# Fitting an antibody Fv to a bacterial metal uptake regulator

A tryptophan marked the site, on a short loop with helices on one side and strands on the other. The target was an Fe2+/Zn2+ uptake regulation protein from Paenibacillus, possibly just one domain of it, and the binder was an antibody Fv. All structures and binding outcomes here were computed, and none was measured.

Target sequence: MIGGIPLTKRQSIVLSMLKRTWSPTTAIDIYTALHKENRHVSLSTIYLSLKLFVKEGWVEEIDGEGSSKYYVVNGESLIGA

Starting design: VH: QVQLVQSGAEVKKPGASVKVSCKASGYTFTSYNIHWVRQAPGQGLEWIGKIHPGVNYTHFNQKFEDRATLTVDRSTSTVYMELSSLRSEDTAVYYCAKEDLFYMDYWGQGTTVTVSS VL: DIQMTQSPSSLSASVGDRVTITCRTSGNIYGSLAWYQQKPGKAPKLLIYNADSLADAVPSRFSGSGSGTDYTLTISSLQPEDFATYYCQHYESPPFTFGGGTKVEIK

Structure prediction before any mutation:
């Protein structure tokens, strides 16, 4: 749970991956990293998770070159829920 | 093929600054972090920091945060690491390395920086 | 900061020996660990990523294992070209620190 909001197992996996990057990361990068770890989360689940995290203010969405969107955790206390 | 080519050796006096370049080729420069790692003579590897060239986002080892600067020139696919207020203990080989998400899969050849009176 | 304790600091072994190098961390890194090989005068080379995944073009005699705070690099049959220093590194949280290194000498 983060901020009193329960996360699904897959949402928690996605958020944990973002916290590990400590750097702006694309949805495709998250997908690729998780699959290299044998943690198979669909791209659609990743996008929906990121949308929630941005809405809640836990993650910032940054425009990159072209149409790429990058995601990075906000520097606030995201205590590993 | 991925290649990282660094600038040549530097000799500096204490109190000076050094700026080391790292020119990347063979991949999409703006998509991957570049790390900087140093190795003092006969010593192990020490992580300095990283930069994401696509969004100009940096993260430093706190030990270096007040003296190190990472910048990019996207037009030349080059990252620069500048270390100021040099001391003799900054004598080391400085490496840049390309990240594949988390780990450093390709490394530059290293740049020797010698700090002496 | 997560501290990396690598052991042994050096070892000597014969060609054909099984060699084991360990890396212990001060906190759980959840498999976020790489192993690098460095030969004298050269940059480090990635051997293992994510604790147990072999990097491209790395011989199968190299393997990684471990979880939590305890990780191991194994060379199943040591070869003369394996003379090098080996480093672990974590990437769970900044700073992404390295172990102190293990120098492997061939008898």
């Amino acid at each position: 749970m983060i901020g009193g909001i329960p996360l699904t197992k897959r949402q928690s996996i996605v958020l944990s991956m973002l916290k590990r990057t400590w750097s702006p990361t694309t949805a495709i990068d998250i997908y690729t990293a998780l699959h290299k770890e044998n943690r198979h989360v669909s791209l659609s689940t990743i996008y929906l998770s990121l949308k929630l995290f941005v809405k809640e203010g836990w993650v910032e969405e940054i425009d990159g070159e072209g149409s790429s969107k990058y995601y990075v955790v906000n520097g606030e206390s995201l205590i590993g829920a | 093929q991925v290649q990282l080519v660094q600038s040549g050796a530097e000799v500096k006096k204490p109190g000076a600054s050094v700026k080391v370049s790292c020119k990347a080729s063979g991949y999409t420069f703006t998509s991957y972090n570049i790390h900087w790692v140093r190795q003092a003579p006969g010593q192990g590897l020490e992580w300095i920091g990283k930069i994401h060239p696509g969004v100009n986002y940096t993260h430093f080892n706190q030990k270096f945060e007040d003296r190190a600067t990472l910048t990019v020139d996207r037009s030349t696919s080059t990252v620069y690491m500048e270390l100021s207020s040099l001391r003799s203990e900054d004598t080391a080989v400085y490496y840049c390395a390309k990240e594949d998400l988390f780990y450093m899969d390709y490394w530059g050849q290293g740049t020797t920086v010698t700090v002496s009176s | 900061d997560i501290q990396m304790t690598q052991s042994p600091s050096s070892l000597s072994a014969s060609v054909g020996d099984r060699v084991t190098i360990t890396c212990r961390t001060s906190g759980n890194i959840y498999g976020s660990l790489a192993w690098y090989q460095q030969k004298p005068g050269k940059a480090p080379k990635l051997l293992i990523y994510n604790a147990d995944s072999l990097a491209d073009a790395v011989p199968s005699r190299f393997s990684g294992s471990g979880s939590g705070t305890d990780y191991t690099l194994t060379i199943s049959s040591l070869q003369p070209e394996d003379f090098a220093t080996y480093y672990c590194q974590h990437y769970e949280s900044p700073p992404f620190t390295f172990g102190g290194g293990t120098k492997v000498e061939i008898k």

Numbering is sequential along each chain. Binder residues are labelled heavy or light, and all others belong to the target.

In the starting model, light CDR-L3 and heavy H59 surrounded the tryptophan, target W22. Heavy CDR-H2 covered target P24 and strand residues I62, Y70 and V72. Heavy CDR-H3 lay against the helical side, reaching target M17, R20, T21, A33 and K36.

## 1. Heavy L101Y/light S93D

The binder with heavy L101Y/light S93D was predicted to outbind the starting design, and became the best design so far. In CDR-H3, the leucine had touched only target A33. The tyrosine also reached D29, T32 and K36, and its hydroxyl could account for a new hydrogen bond to D29. In CDR-L3, light D93 gave up the serine's contact with target W22, which heavy framework residue W47 now touched. Neither change could be credited alone.

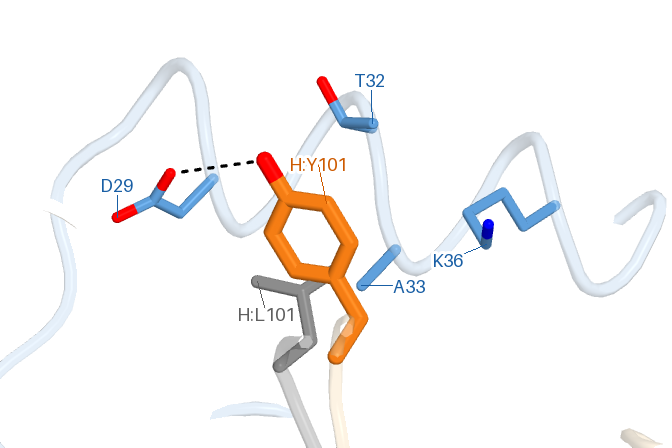
Heavy L101Y near target D29, T32, A33 and K36, with the old side chain gray, the new one orange and the target's residues blue. Only one of the repeated predictions is pictured each time, with dashes for its possible hydrogen bonds; the text counts only contacts that most of the models share.

## 2. Heavy Y57N

Heavy Y57N was expected to weaken binding greatly, and was dropped. This CDR-H2 tyrosine had rested against target S23 and P24, and with asparagine the complex could not be modelled reliably. In this background, the pose may have depended on the ring's broad surface.

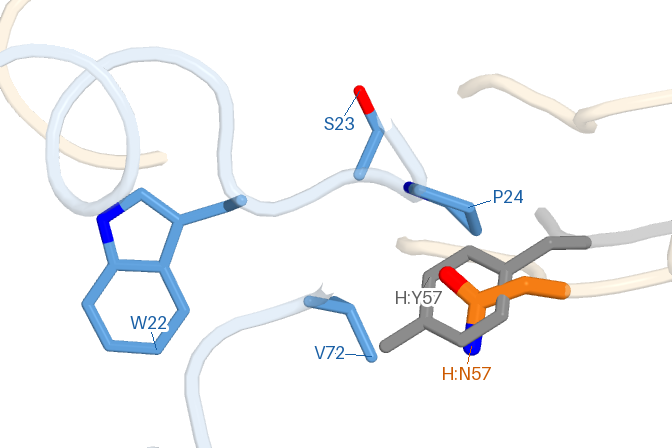
Heavy Y57N beside target W22, S23, P24 and V72.

## 3. Light I29M/D93S/F96H

With light I29M/D93S/F96H in place, the binder outperformed the best design so far in the prediction, and all three changes were kept. Light 29, in CDR-L1, had no lasting target contact before or after. The restored light S93 grazed target R20, while light H96 lost the phenylalanine's faint touch on it. Heavy Y57 also left target S23. These contacts did not explain the gain.

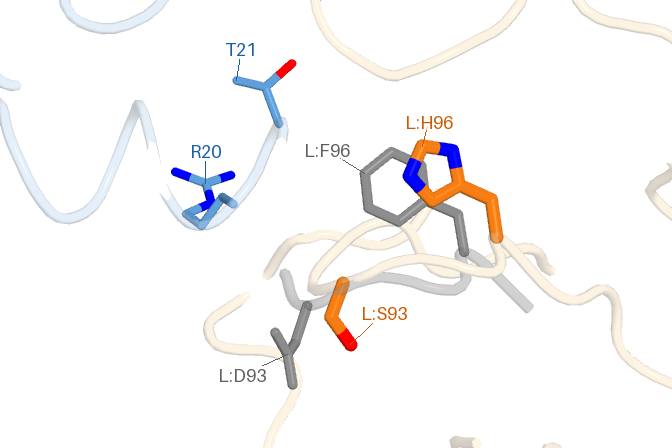
Light F96H and D93S near target R20 and T21.

## 4. Heavy Y57W/D100L/F102P

Introducing heavy Y57W/D100L/F102P sharply lowered predicted affinity, and the variant was set aside. The tryptophan spread from target P24 onto W22, S23 and V72. In CDR-H3, however, leucine replaced a salt bridge to target K36 with simple contact, and proline kept only R20 of the phenylalanine's M17, R20 and T21. Heavy Y103 lost its hydrogen bond to K36 too. The CDR-H3 losses plausibly outweighed the larger ring's added reach.

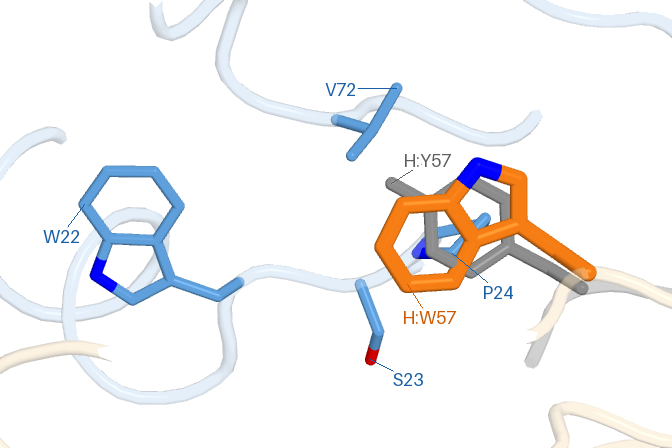
Heavy Y57W with target W22, S23, P24 and V72.

## 5. Heavy V55L/Y57F/light Y91F

Taken together, heavy V55L/Y57F/light Y91F appeared to strongly disfavor binding in the model, and were not kept. Heavy L55 added target I62 to P24 and Y70, and heavy F57 added S23 and V72 to P24. Light 91 skimmed target R20 with either ring. Meanwhile, the salt bridge from light E92 to R20 and the hydrogen bond from heavy Y103 to K36 disappeared. Wider nonpolar contact apparently did not make up for them.

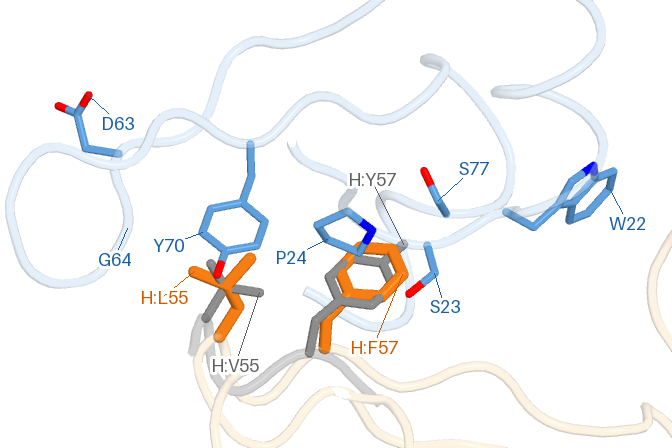
Heavy V55L and Y57F among target W22, S23, P24, D63, G64, Y70 and S77.

## 6. Heavy N33Y/K50F/V55W

The binder with heavy N33Y/K50F/V55W was predicted to fall far short of the best design so far, and was discarded. Heavy N33 had hydrogen-bonded to target S23, heavy K50 had done so to the T21 backbone, and heavy V55 had sat against P24 and Y70. No dependable pose emerged with the aromatic replacements, which may have both crowded the target loop and deprived it of polar partners.

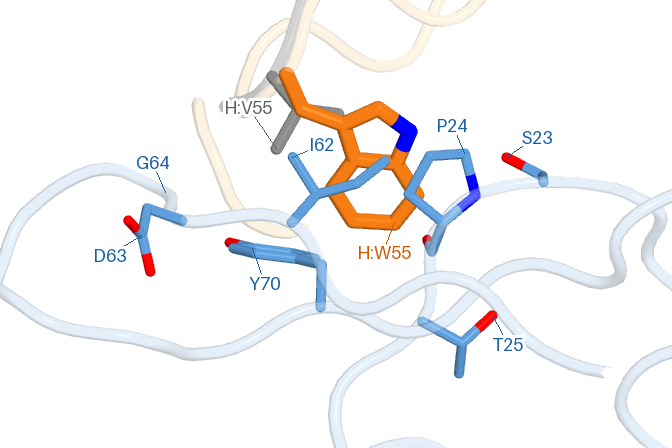
Heavy V55W, laid onto the earlier design's pose, near target S23, P24, T25, I62, D63, G64 and Y70.

## 7. Light E92Y

Light E92Y was expected to weaken binding, so the glutamate stayed. It had both lain against target R20 and formed a salt bridge with it. Tyrosine preserved the contact but could not pair charges, the likely cost in this pose.

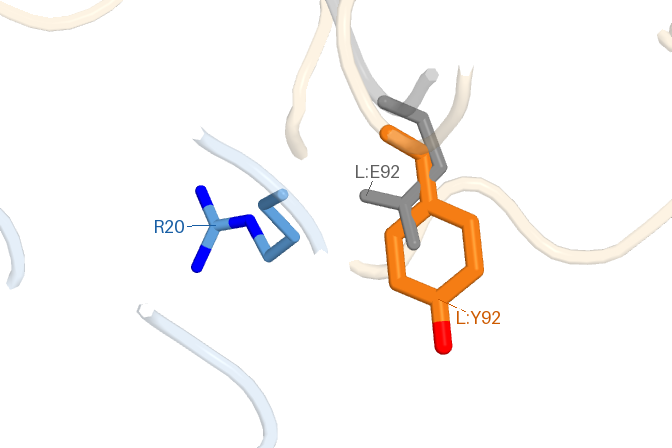
Light E92Y next to target R20.

## 8. Heavy Y57N/E99Q

With heavy Y57N/E99Q in place, the binder was computed to outperform the best design so far, and replaced it. In CDR-H3, heavy E99 had made no persistent contact, whereas the neutral glutamine, able to donate hydrogen bonds, engaged the target T21 backbone. Heavy N57 kept target P24 and added I62.

The pose shifted. Heavy K50 moved its hydrogen bond from the T21 backbone to that of W22, which heavy N33 also engaged, and heavy D100 lost its salt bridge to K36. Heavy Y57N alone had fared badly in variant 2, so the glutamine, the intervening light changes or both probably made the asparagine workable.

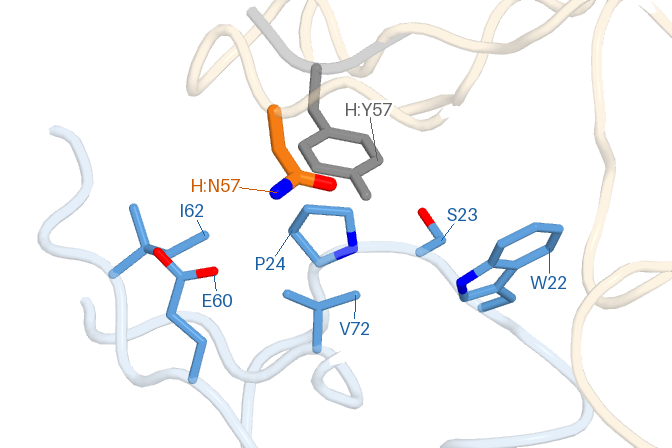
Heavy Y57N with target W22, S23, P24, E60, I62 and V72.

## 9. Light Y91W/P94A/P95I

Introducing light Y91W/P94A/P95I steeply lowered modelled affinity and left the pose uncertain, so none was retained. Light Y91 had only brushed target R20, but both prolines had lain against W22, with light P94 also reaching K19. Prolines stiffen a loop and stack well against aromatic rings, so replacing them may have undone the tryptophan's seat in CDR-L3.

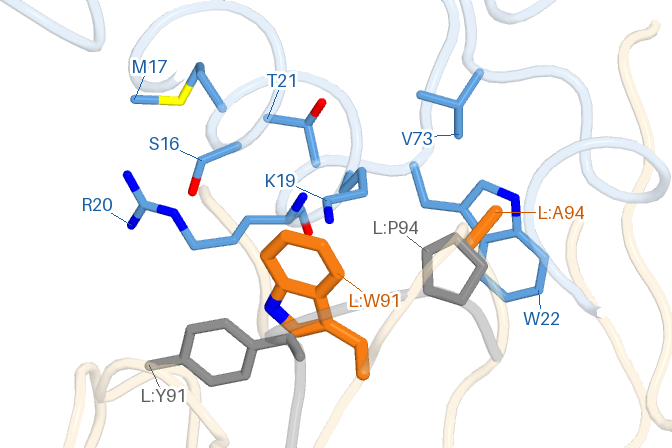
Light Y91W and P94A, laid onto the earlier design's pose, near target S16, M17, K19, R20, T21, W22 and V73.

## 10. Heavy N57Y/Y101F/light S32A

As a set, heavy N57Y/Y101F/light S32A appeared to disfavor predicted binding, and were dropped. Heavy Y57 added target V72 to P24 and I62. Heavy F101 lost the tyrosine's hydrogen bond to K36 but spread over M17, T21, T25 and D29 as well as A33. In CDR-L1, light A32 sat more firmly against R20, and light E92 regained its salt bridge there. Despite these gains, heavy N33 lost its hydrogen bond to the W22 backbone, which may have mattered more.

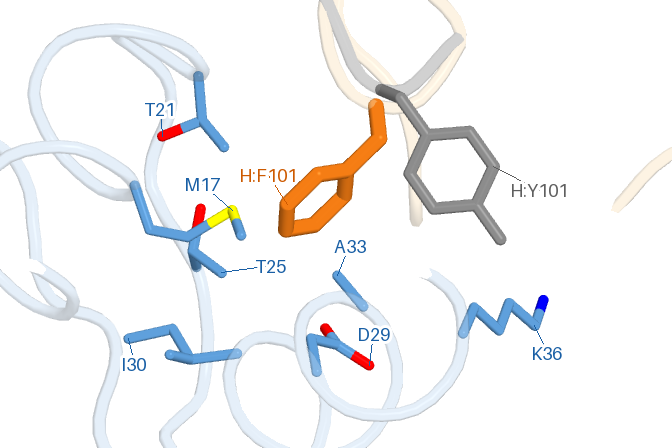
Heavy Y101F among target M17, T21, T25, D29, I30, A33 and K36.

## 11. Heavy N57F/light E92D

The binder with heavy N57F/light E92D was predicted to underperform the best design so far, and was not pursued. Heavy F57 traded target I62 for S23. Light E92 had skimmed S16, K19 and R20, and the shorter aspartate skimmed only R20. The pose shifted, with heavy N33 and K50 both leaving the W22 backbone. As in variant 10, a ring at heavy 57 accompanied a looser hold on that backbone, though neither variant isolated it.

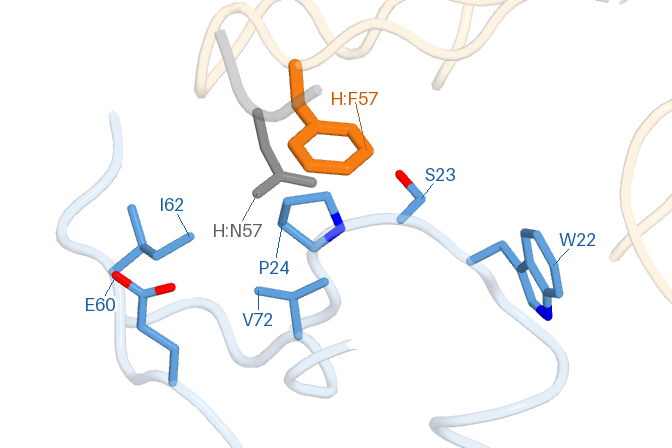
Heavy N57F beside target W22, S23, P24, E60, I62 and V72.

## 12. Heavy F102L

Heavy F102L was expected to weaken binding severely, and the phenylalanine stayed. Its ring had spanned target M17, R20 and T21, and with leucine no trustworthy complex was found. Together with the proline in variant 4, this suggested that the helix surface called for a broad, flat side chain.

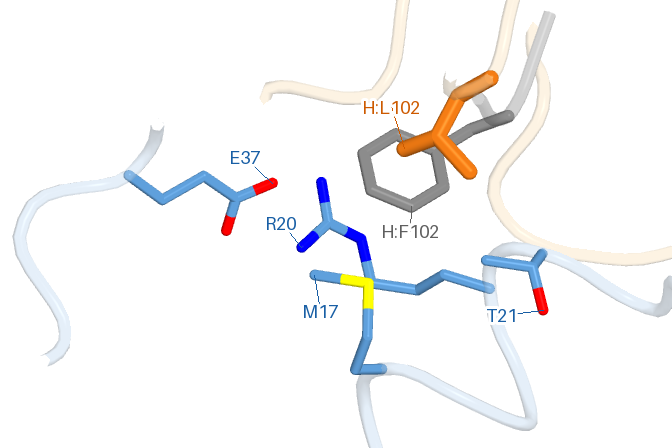
Heavy F102L near target M17, R20, T21 and E37.

## 13. Heavy Q99N/light S32R

With heavy Q99N/light S32R in place, the binder badly underperformed the best design so far in the model, and was rejected. The shorter heavy N99 lost the hydrogen bond to the target T21 backbone and merely grazed W22 and S23. Light R32 formed a salt bridge with E37, but put a positive charge against R20, which the serine had only brushed. The pose shifted, and either lost reach or repulsion could have been responsible.

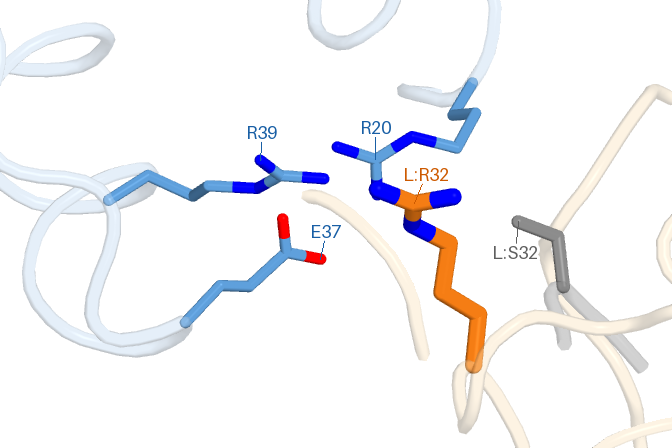
Light S32R with target R20, E37 and R39.

## 14. Heavy Y101L

Introducing heavy Y101L raised predicted affinity, giving a new best design so far. The tyrosine had touched target A33 and K36 and hydrogen-bonded to K36. Leucine let go of K36 and settled against T21 and A33, whose methyl groups probably suited a compact nonpolar side chain. This reversed a change from variant 1, where tyrosine had arrived with a second change and before the pose shifted.

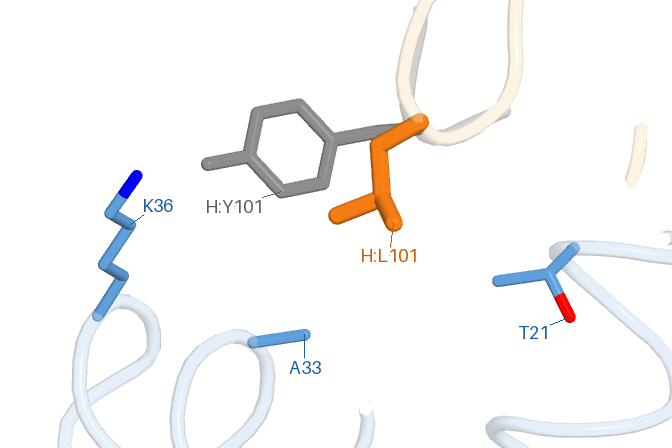
Heavy Y101L beside target T21, A33 and K36.

## 15. Light P95T

Taken on its own, light P95T appeared to disfavor computed binding heavily, and was dropped. The proline had rested against target W22, and with threonine the binder could not be placed with confidence. As variant 9 had suggested, CDR-L3 probably needed this ring for its shape, its contact or both.

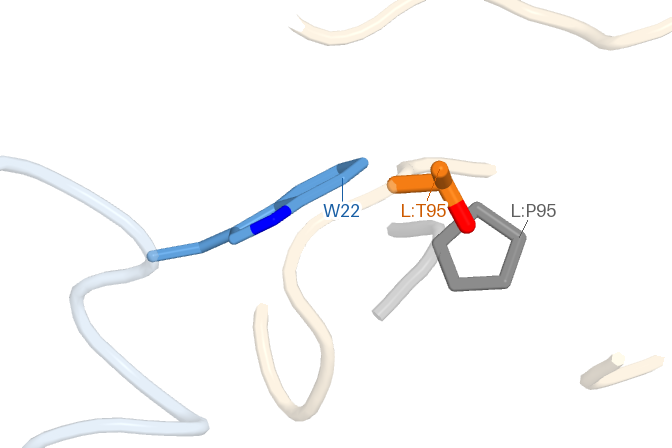
Light P95T, laid onto the earlier design's pose, near target W22.

## 16. Heavy Q99D

The binder with heavy Q99D was predicted to bind far more weakly than the best design so far, and was discarded. Aspartate lost the hydrogen bond to the target T21 backbone and found no stable partner. The pose shifted, separating heavy N33 from the W22 backbone, heavy N57 from I62 and heavy L101 from T21. Glutamate, asparagine and aspartate had all missed the T21 bond, suggesting that it took both glutamine's length and its amide.

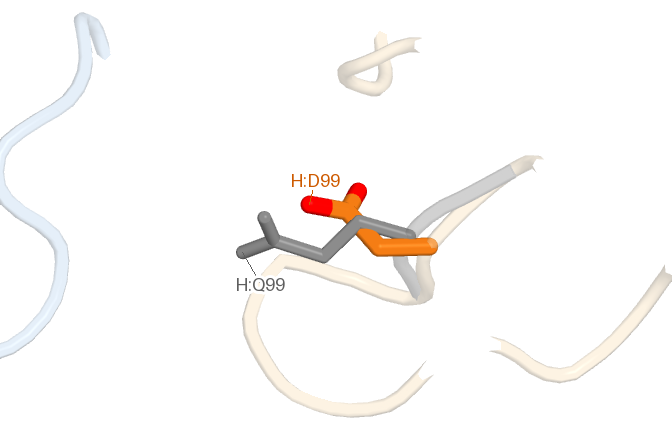
Heavy Q99D, with the old binder laid onto the new pose and no target residue close enough to be drawn.

## The final design

Variant 14 was the best overall, with a confidently modelled interface and much better predicted binding than the start. Its net changes were heavy Y57N/E99Q and light I29M/F96H.

Final design: VH: QVQLVQSGAEVKKPGASVKVSCKASGYTFTSYNIHWVRQAPGQGLEWIGKIHPGVNNTHFNQKFEDRATLTVDRSTSTVYMELSSLRSEDTAVYYCAKQDLFYMDYWGQGTTVTVSS VL: DIQMTQSPSSLSASVGDRVTITCRTSGNMYGSLAWYQQKPGKAPKLLIYNADSLADAVPSRFSGSGSGTDYTLTISSLQPEDFATYYCQHYESPPHTFGGGTKVEIK

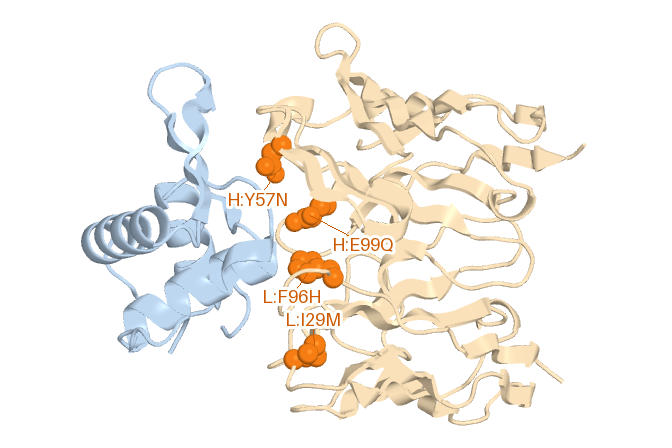
The whole final complex, with the target pale blue, the binder pale orange and the side chains that differ from the start as orange spheres.

## What this target wants

The predictions favored enclosing target W22 while hydrogen-bonding to the backbone around it. Light P94, P95 and H96 and heavy W47, K50 and H59 surrounded the ring. Heavy N33 and K50 bonded to the W22 backbone, heavy Q99 to that of T21, and light H96 to that of K19. Among these, single changes most clearly supported a proline at light 95 and a long neutral amide at heavy 99.

On the helical side, the models preferred an aromatic ring at heavy 102 over target M17, R20 and T21, and a leucine at heavy 101 against T21 and A33. Beside R20, they favored a small serine at light 32 and a glutamate at light 92. Toward the strands, valine at heavy 55 and asparagine at heavy 57 covered P24 and I62, though the asparagine helped only in company with other changes.

The predictions argued against replacing the CDR-L3 prolines, shrinking heavy F102, and shortening or charging heavy Q99. Variants that put a positive charge beside target R20 or aromatics in place of heavy N33 and K50 also fared poorly, though each carried other changes. Broader contact often accompanied weaker predicted binding when hydrogen bonds or salt bridges were lost along the way.